Biochemist: The target is the Fic/DOC family N-terminal domain from Bacteroidales.

Target sequence: MSPLKEINAIFVKSNKLINFLYSSMYTPPFTISSRAIHLIADISALVERYAIRMEQEDALLLRKINRIKTIQGSLAIEGNTLSESQITDILDGKHIVAPIREIQEVRNAIKTYNSYHTA

Starting binder: MSKDKKILKQFKKIKATIKKIRKLIRKKKKSKSAKKRAKILEKIIDALEELKKQYEKLEKIRS

Predicted starting complex, target first:
Amino acid sequence: MSPLKEINAIFVKSNKLINFLYSSMYTPPFTISSRAIHLIADISALVERYAIRMEQEDALLLRKINRIKTIQGSLAIEGNTLSESQITDILDGKHIVAPIREIQEVRNAIKTYNSYHTA
Amino acid sequence: MSKDKKILKQFKKIKATIKKIRKLIRKKKKSKSAKKRAKILEKIIDALEELKKQYEKLEKIRS
């Protein structure tokens, strides 16, 4: 299972648990504390906020993945040897150990890609 | 650790806590003693507290 599919499955499990807990709160025989009610409500709000952010971030994440693949493929034709992982690290502002020329080629490609694909 | 790797690691913790809560709920359903049911409920509340903290940390990682 891909990392994104795994995360989505866990998110679905969270929603199912919340729905079950809410149902249990209002179904006899019913024993619940005020603390439990507040915790369930707080968790539900956090899950909903994360779902909204996840929808926004999914589009950005997919674009980032496509950008990295495009940059790696284009530069490999010209002899650049950096992997998708190394290009990702450069995009994220991390230091990598690689020829300075190849790092600069990646930075230039990132800048060019950003100018065409950011709104 | 990359932000994506931190997010996945955090979701795996959330998955484990959800499993713990489900197991405790099943134990509560099978328990007939009011004393035992109250103790299991406190464990559920403690696990819900942990789940809340895990989602709060997830929000912080993404901010």

Structural biologist: Every structure and outcome here comes from computation, not from an assay.

Biochemist: Does Asp46Glu + Lys52Leu + Glu59Arg in the binder cost us any binding?

Structural biologist: Yes, predicted binding falls sharply, so the starting design remains the running best. In the second helix, Lys52 and Glu59 originally form salt bridges with the target's Asp42 and Arg49. Leucine removes one charge and arginine reverses the other. That may explain the loss, but this candidate cannot be placed reliably.

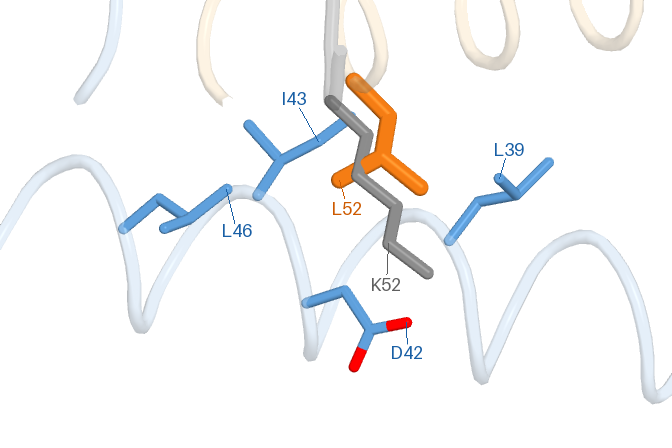
Lys52Leu beside target Leu39, Asp42, Ile43 and Leu46, with the old side chain gray, the new one orange and target residues blue. Each close-up shows one of several predicted models, with close polar atoms joined by dashes; the description keeps to bonds found in a majority of the models.

Biochemist: Gain, loss or no change from Lys15Ser + Ile45Thr + Tyr55Trp?

Structural biologist: A predicted gain, making this the running best. Trp55 keeps tyrosine's packing on target Ser14, Leu46 and Val47, and its larger ring also reaches target Phe11 and Tyr50. Thr45 adds target Arg35, while Ser15 eases off target Ile10. Broader hydrophobic contact could help, though no mutation is isolated.

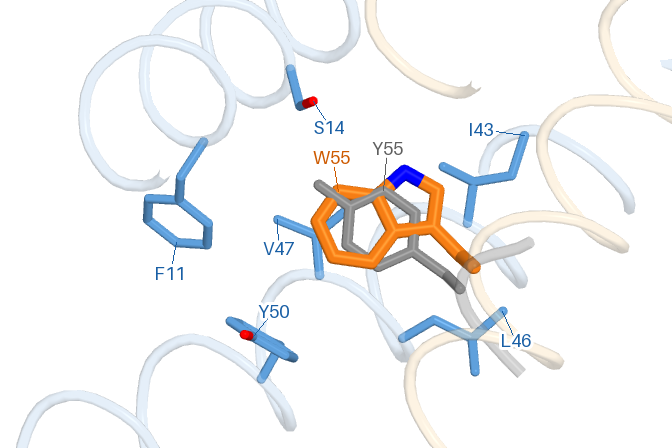
Tyr55Trp among target Phe11, Ser14, Leu46, Val47 and Tyr50.

Biochemist: Does Arg37Gln make it bind better?

Structural biologist: Yes, modelled binding rises, and we carry it forward. Neither side chain contacts the target steadily, so the contacts offer no clear explanation.

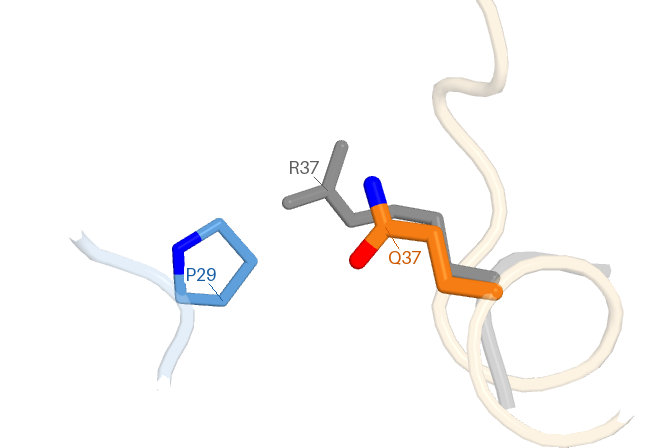
Arg37Gln with target Pro29.

Biochemist: What would you expect from Arg62His?

Structural biologist: Likely weaker binding, so Arg62 stays. Near the end of the second helix, arginine hydrogen-bonds to target Tyr50 and forms a salt bridge with target Glu57. Histidine hydrogen-bonds to both but is mostly uncharged, so the missing charge pair may be the cost.

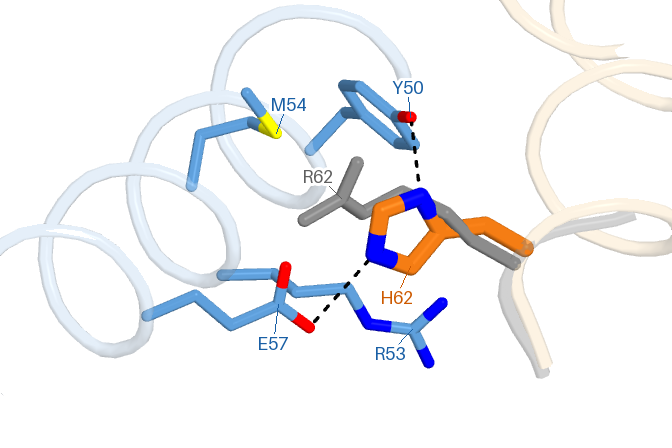
Arg62His beside target Tyr50, Arg53 and Glu57.

Biochemist: Would dropping Trp55Leu from the panel mean missing a better binder?

Structural biologist: No, drop it; predicted binding declines steeply. Leucine keeps target Leu46 and Val47 and adds Ile43, but loses the target's aromatic Phe11 and Tyr50. It seems too small to span this patch.

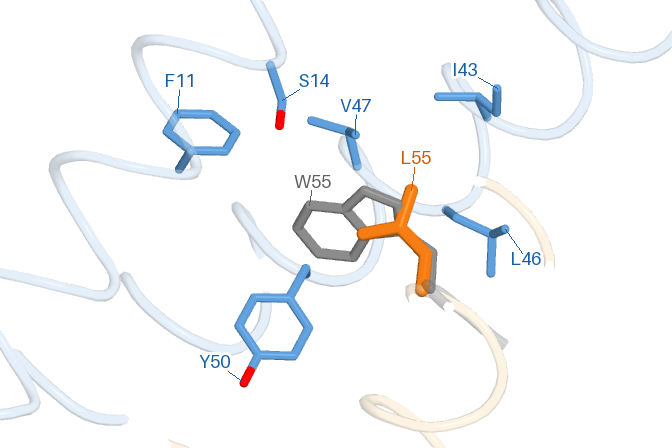
Trp55Leu among target Phe11, Ile43, Leu46, Val47 and Tyr50.

Biochemist: Is there a cost to Gln37Tyr + Leu41Glu + Arg62Gln?

Structural biologist: Yes, computed binding weakens, and the running best stands. Tyr37 gains a hydrogen bond to the target's Pro29 backbone, and Glu41 gains one to target Thr31. But Gln62 loses both the hydrogen bond to target Tyr50 and the Glu57 salt bridge, which may outweigh them.

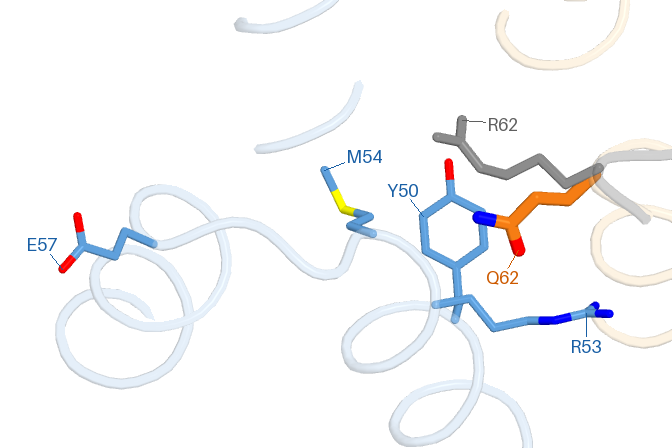
Arg62Gln beside target Tyr50, Arg53 and Glu57.

Biochemist: Gain, loss or no change from Lys29Ile + Leu48Val + Glu56Phe?

Structural biologist: A large predicted loss, with no dependable bound structure, so we keep none of them. In the running best, Lys29 rests on target Phe20, Glu56 on target Leu46, and Leu48 against target Leu39, Ile40 and Ile43. Shorter valine might underfill that hydrophobic patch, but any of the three could be responsible.

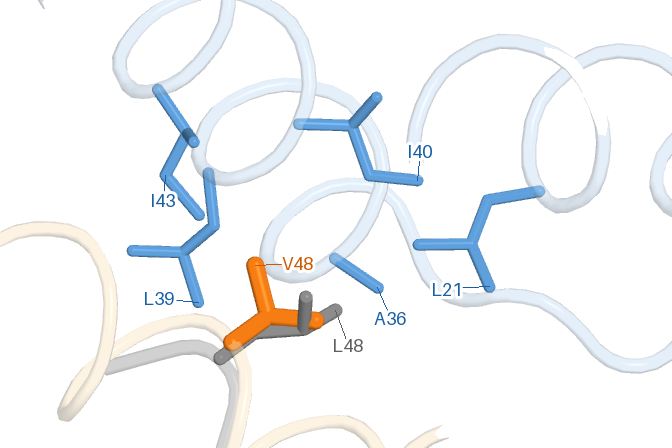
Leu48Val, laid onto the earlier design's pose, near target Leu39, Ile40 and Ile43.

Biochemist: Does Gln37Arg + Trp55Leu + Arg62Phe improve binding?

Structural biologist: No, it is predicted to bind far worse, and we set it aside. Arg37 touches target Pro29 but undoes an earlier gain. Leu55, already costly alone, here loses target Val47. Phe62 packs against target Ile7, Tyr50 and Arg53 but cannot make arginine's polar bonds. All three may contribute.

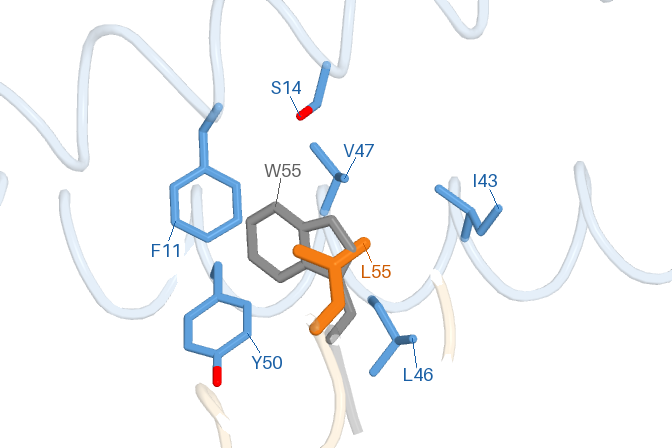
Trp55Leu among target Phe11, Leu46, Val47 and Tyr50.

Biochemist: What would you expect from Ile7Val?

Structural biologist: Roughly unchanged binding in the prediction, so isoleucine stays. Early in the first helix, either residue only grazes target Ile7 and Tyr50, so one methyl group probably matters little.

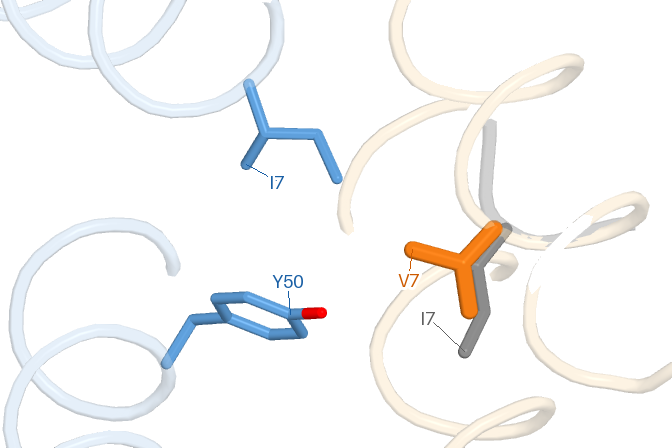
Binder Ile7Val near target Ile7 and Tyr50.

Biochemist: Would skipping Lys29Arg mean missing a better binder?

Structural biologist: No, modelled binding is about the same, and we keep lysine. Both long, positive side chains lie against target Phe20.

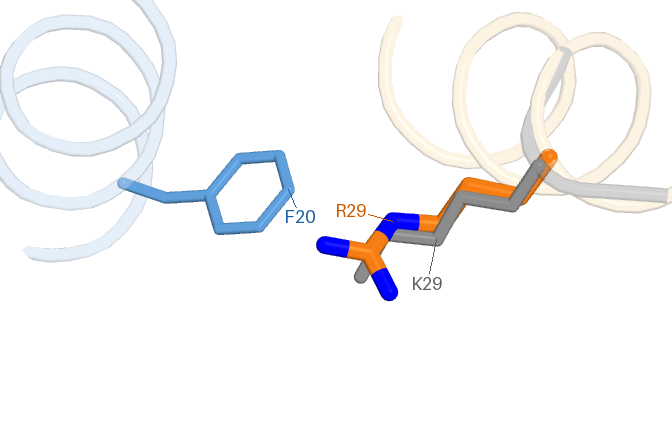
Lys29Arg beside target Phe20.

Biochemist: Does Lys52Arg cost us anything?

Structural biologist: No, predicted binding holds, though without a gain we retain Lys52. Arginine preserves the salt bridge to target Asp42 and the packing on target Leu39 and Ile43. Either long cation seems suitable.

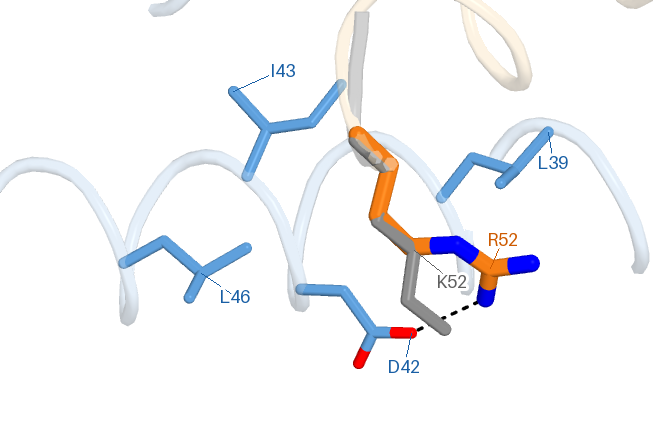
Lys52Arg beside target Leu39, Asp42 and Ile43.

Biochemist: Gain, loss or no change from Lys28Arg?

Structural biologist: Essentially no computed change, so the running best stands. Lysine brushes Pro29 in a target loop, while arginine settles against neighbouring Phe30, apparently to little benefit.

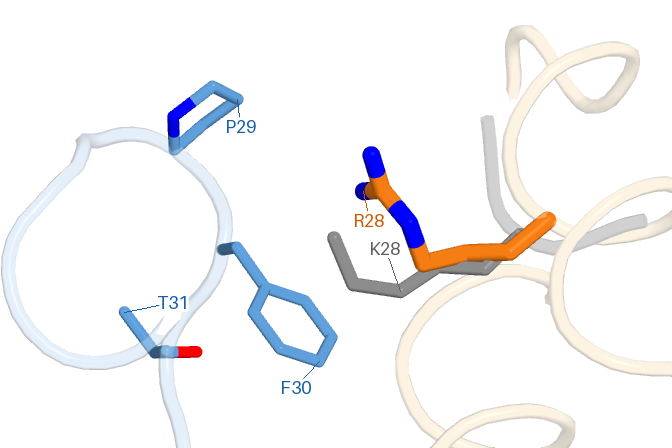
Lys28Arg near target Pro29 and Phe30.

Biochemist: Does Ile7Phe + Lys12Ser + Arg62Ile bind better?

Structural biologist: No, far worse by prediction, so none is kept. Phe7 sits more firmly on target Ile7 and Tyr50, while Ser12 gives up faint contacts with target Glu6 and Ile10. Ile62 still touches target Tyr50 but loses arginine's hydrogen bond and salt bridge, a plausible cause.

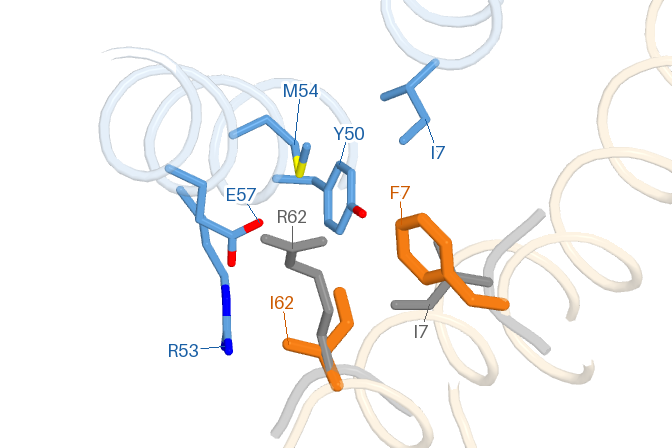
Binder Arg62Ile and Ile7Phe near target Ile7, Tyr50, Arg53 and Glu57.

Biochemist: What would you expect from Phe11Leu + Arg22Tyr + Arg62His?

Structural biologist: Probably stronger binding, and this candidate becomes the running best. Leu11 keeps target Ile7 and Ile10, trading target Phe11 and Tyr50 for Glu6. Tyr22 packs against target Leu17, which arginine only skimmed, and hydrogen-bonds to its backbone. His62 hydrogen-bonds to target Tyr50, Glu57 and the Arg53 backbone, and touches Met54. Histidine alone was unfavorable, so the gain presumably depends on one or both accompanying mutations.

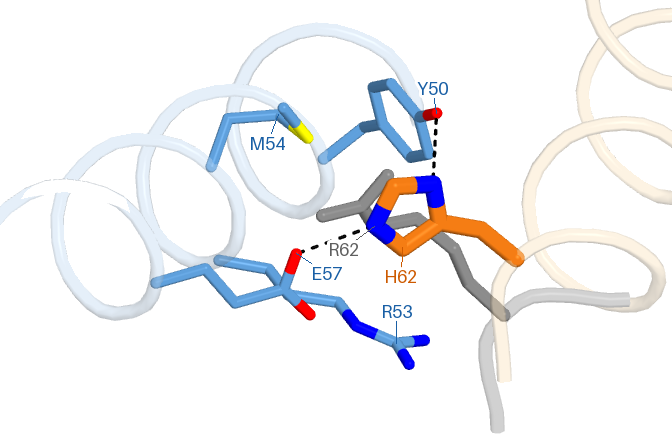
Arg62His among target Tyr50, Arg53, Met54 and Glu57.

Biochemist: Would dropping Ile25Val + Lys60Arg + Ser63Asn mean missing a better binder?

Structural biologist: No, predicted binding is about level, so we leave them out. Val25 still meets target Phe20, and position 60 makes no steady contact either way. The terminal Asn63 adds a hydrogen bond to target Arg53 without evident net benefit.

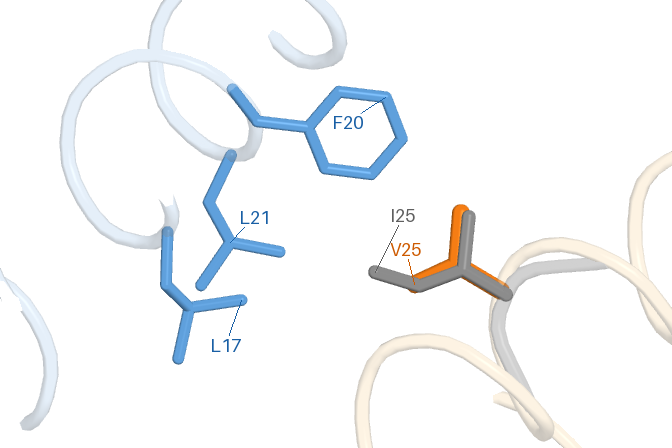
Ile25Val near target Leu17, Phe20 and Leu21.

Biochemist: Does Ile14Ala cost us binding?

Structural biologist: Yes, modelled binding drops, so Ile14 stays. Both residues touch target Ile10 from the first helix, so the contacts alone don't explain it. Alanine may simply bury less hydrophobic surface.

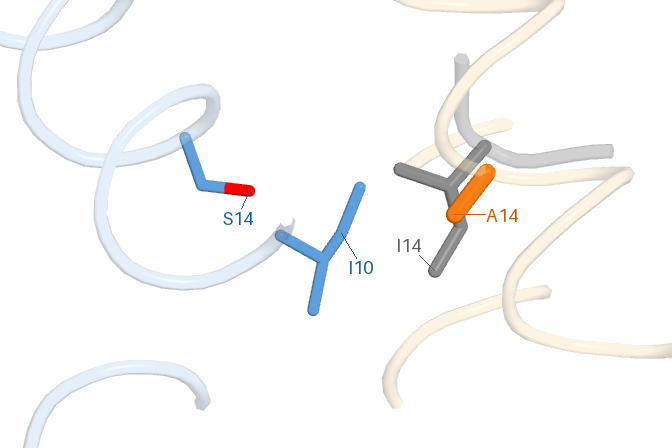
Ile14Ala beside target Ile10 and Ser14.

Biochemist: Gain, loss or no change from Leu8Pro + Trp55Phe + Glu56Lys?

Structural biologist: A predicted loss, leaving the running best in place. Proline, which tends to disrupt helices, loses leucine's contact with target Pro3 and most of that with Glu6. Phe55 gains target Ile43 but loses target Phe11, Tyr50 and the hydrogen bond to Ser14. Lys56 still rests on target Leu46. Either of the first two could be to blame.

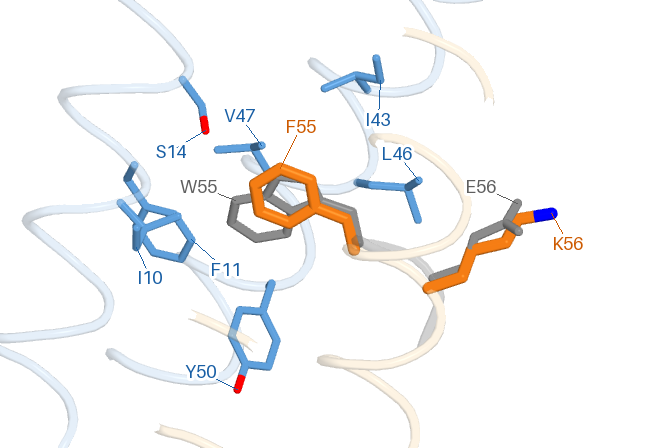
Trp55Phe and Glu56Lys near target Phe11, Ser14, Ile43, Leu46 and Tyr50.

Biochemist: Does His62Tyr make it bind better?

Structural biologist: No, predicted binding is much weaker, so histidine stays. Tyrosine keeps a hydrogen bond to target Glu57 but loses those to Tyr50 and the Arg53 backbone, along with the Met54 contact. The longer side chain probably fits this polar network poorly.

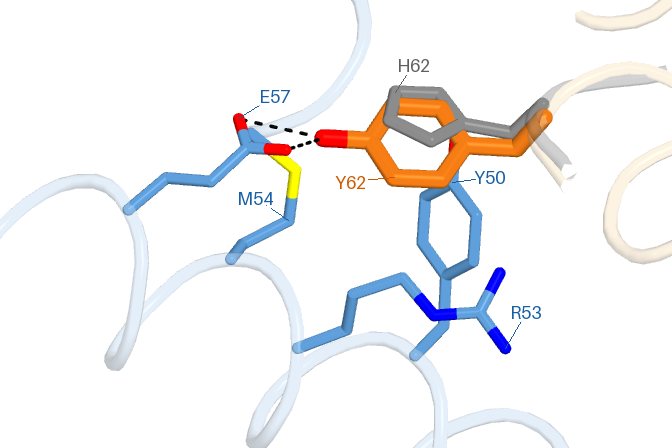
His62Tyr among target Tyr50, Arg53, Met54 and Glu57.

Biochemist: Which design is best overall?

Structural biologist: The one carrying Phe11Leu + Lys15Ser + Arg22Tyr + Arg37Gln + Ile45Thr + Tyr55Trp + Arg62His. It is predicted to bind far better than the start, with a confidently modelled interface.

Its sequence: MSKDKKILKQLKKISATIKKIYKLIRKKKKSKSAKKQAKILEKITDALEELKKQWEKLEKIHS

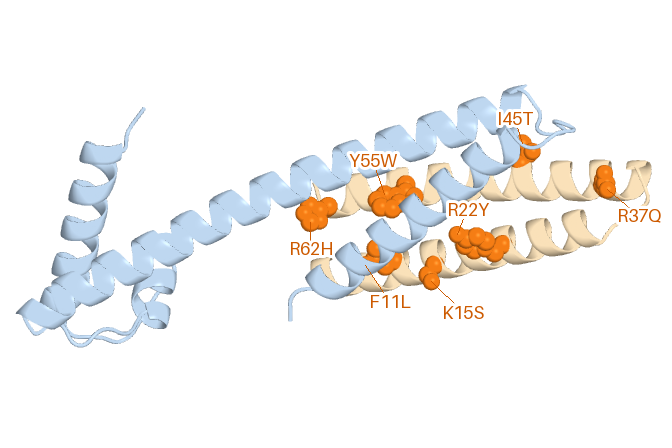
The final complex, with the target pale blue, the binder pale orange and side chains that differ from the start as orange spheres.

Biochemist: What does this target want from a binder?

Structural biologist: The predictions favor hydrophobic packing from both helices, edged with polar bonds. The first helix lays Leu11, Ile14, Ile18, Ile21, Tyr22 and Ile25 along target Ile7, Ile10, Leu17 and Phe20. On the second, Leu48 and Leu51 meet target Ile43, while Trp55 spans target Phe11, Leu46, Val47 and Tyr50. The predictions disfavor shrinking positions 14 or 55, and possibly 48.

Charges are complementary: lysine or arginine at 52 faces target Asp42, Glu59 faces Arg49, and Asp46 and Glu49 face Arg35. Position 62 favors a residue that bonds to both target Tyr50 and Glu57, either arginine or, alongside Leu11 and Tyr22, histidine. Tyrosine there fares badly, as do the candidates carrying glutamine, phenylalanine or isoleucine. Glutamine beats arginine at 37 for unclear reasons, and conservative swaps at 7, 25, 28 and 29 appear to make little difference.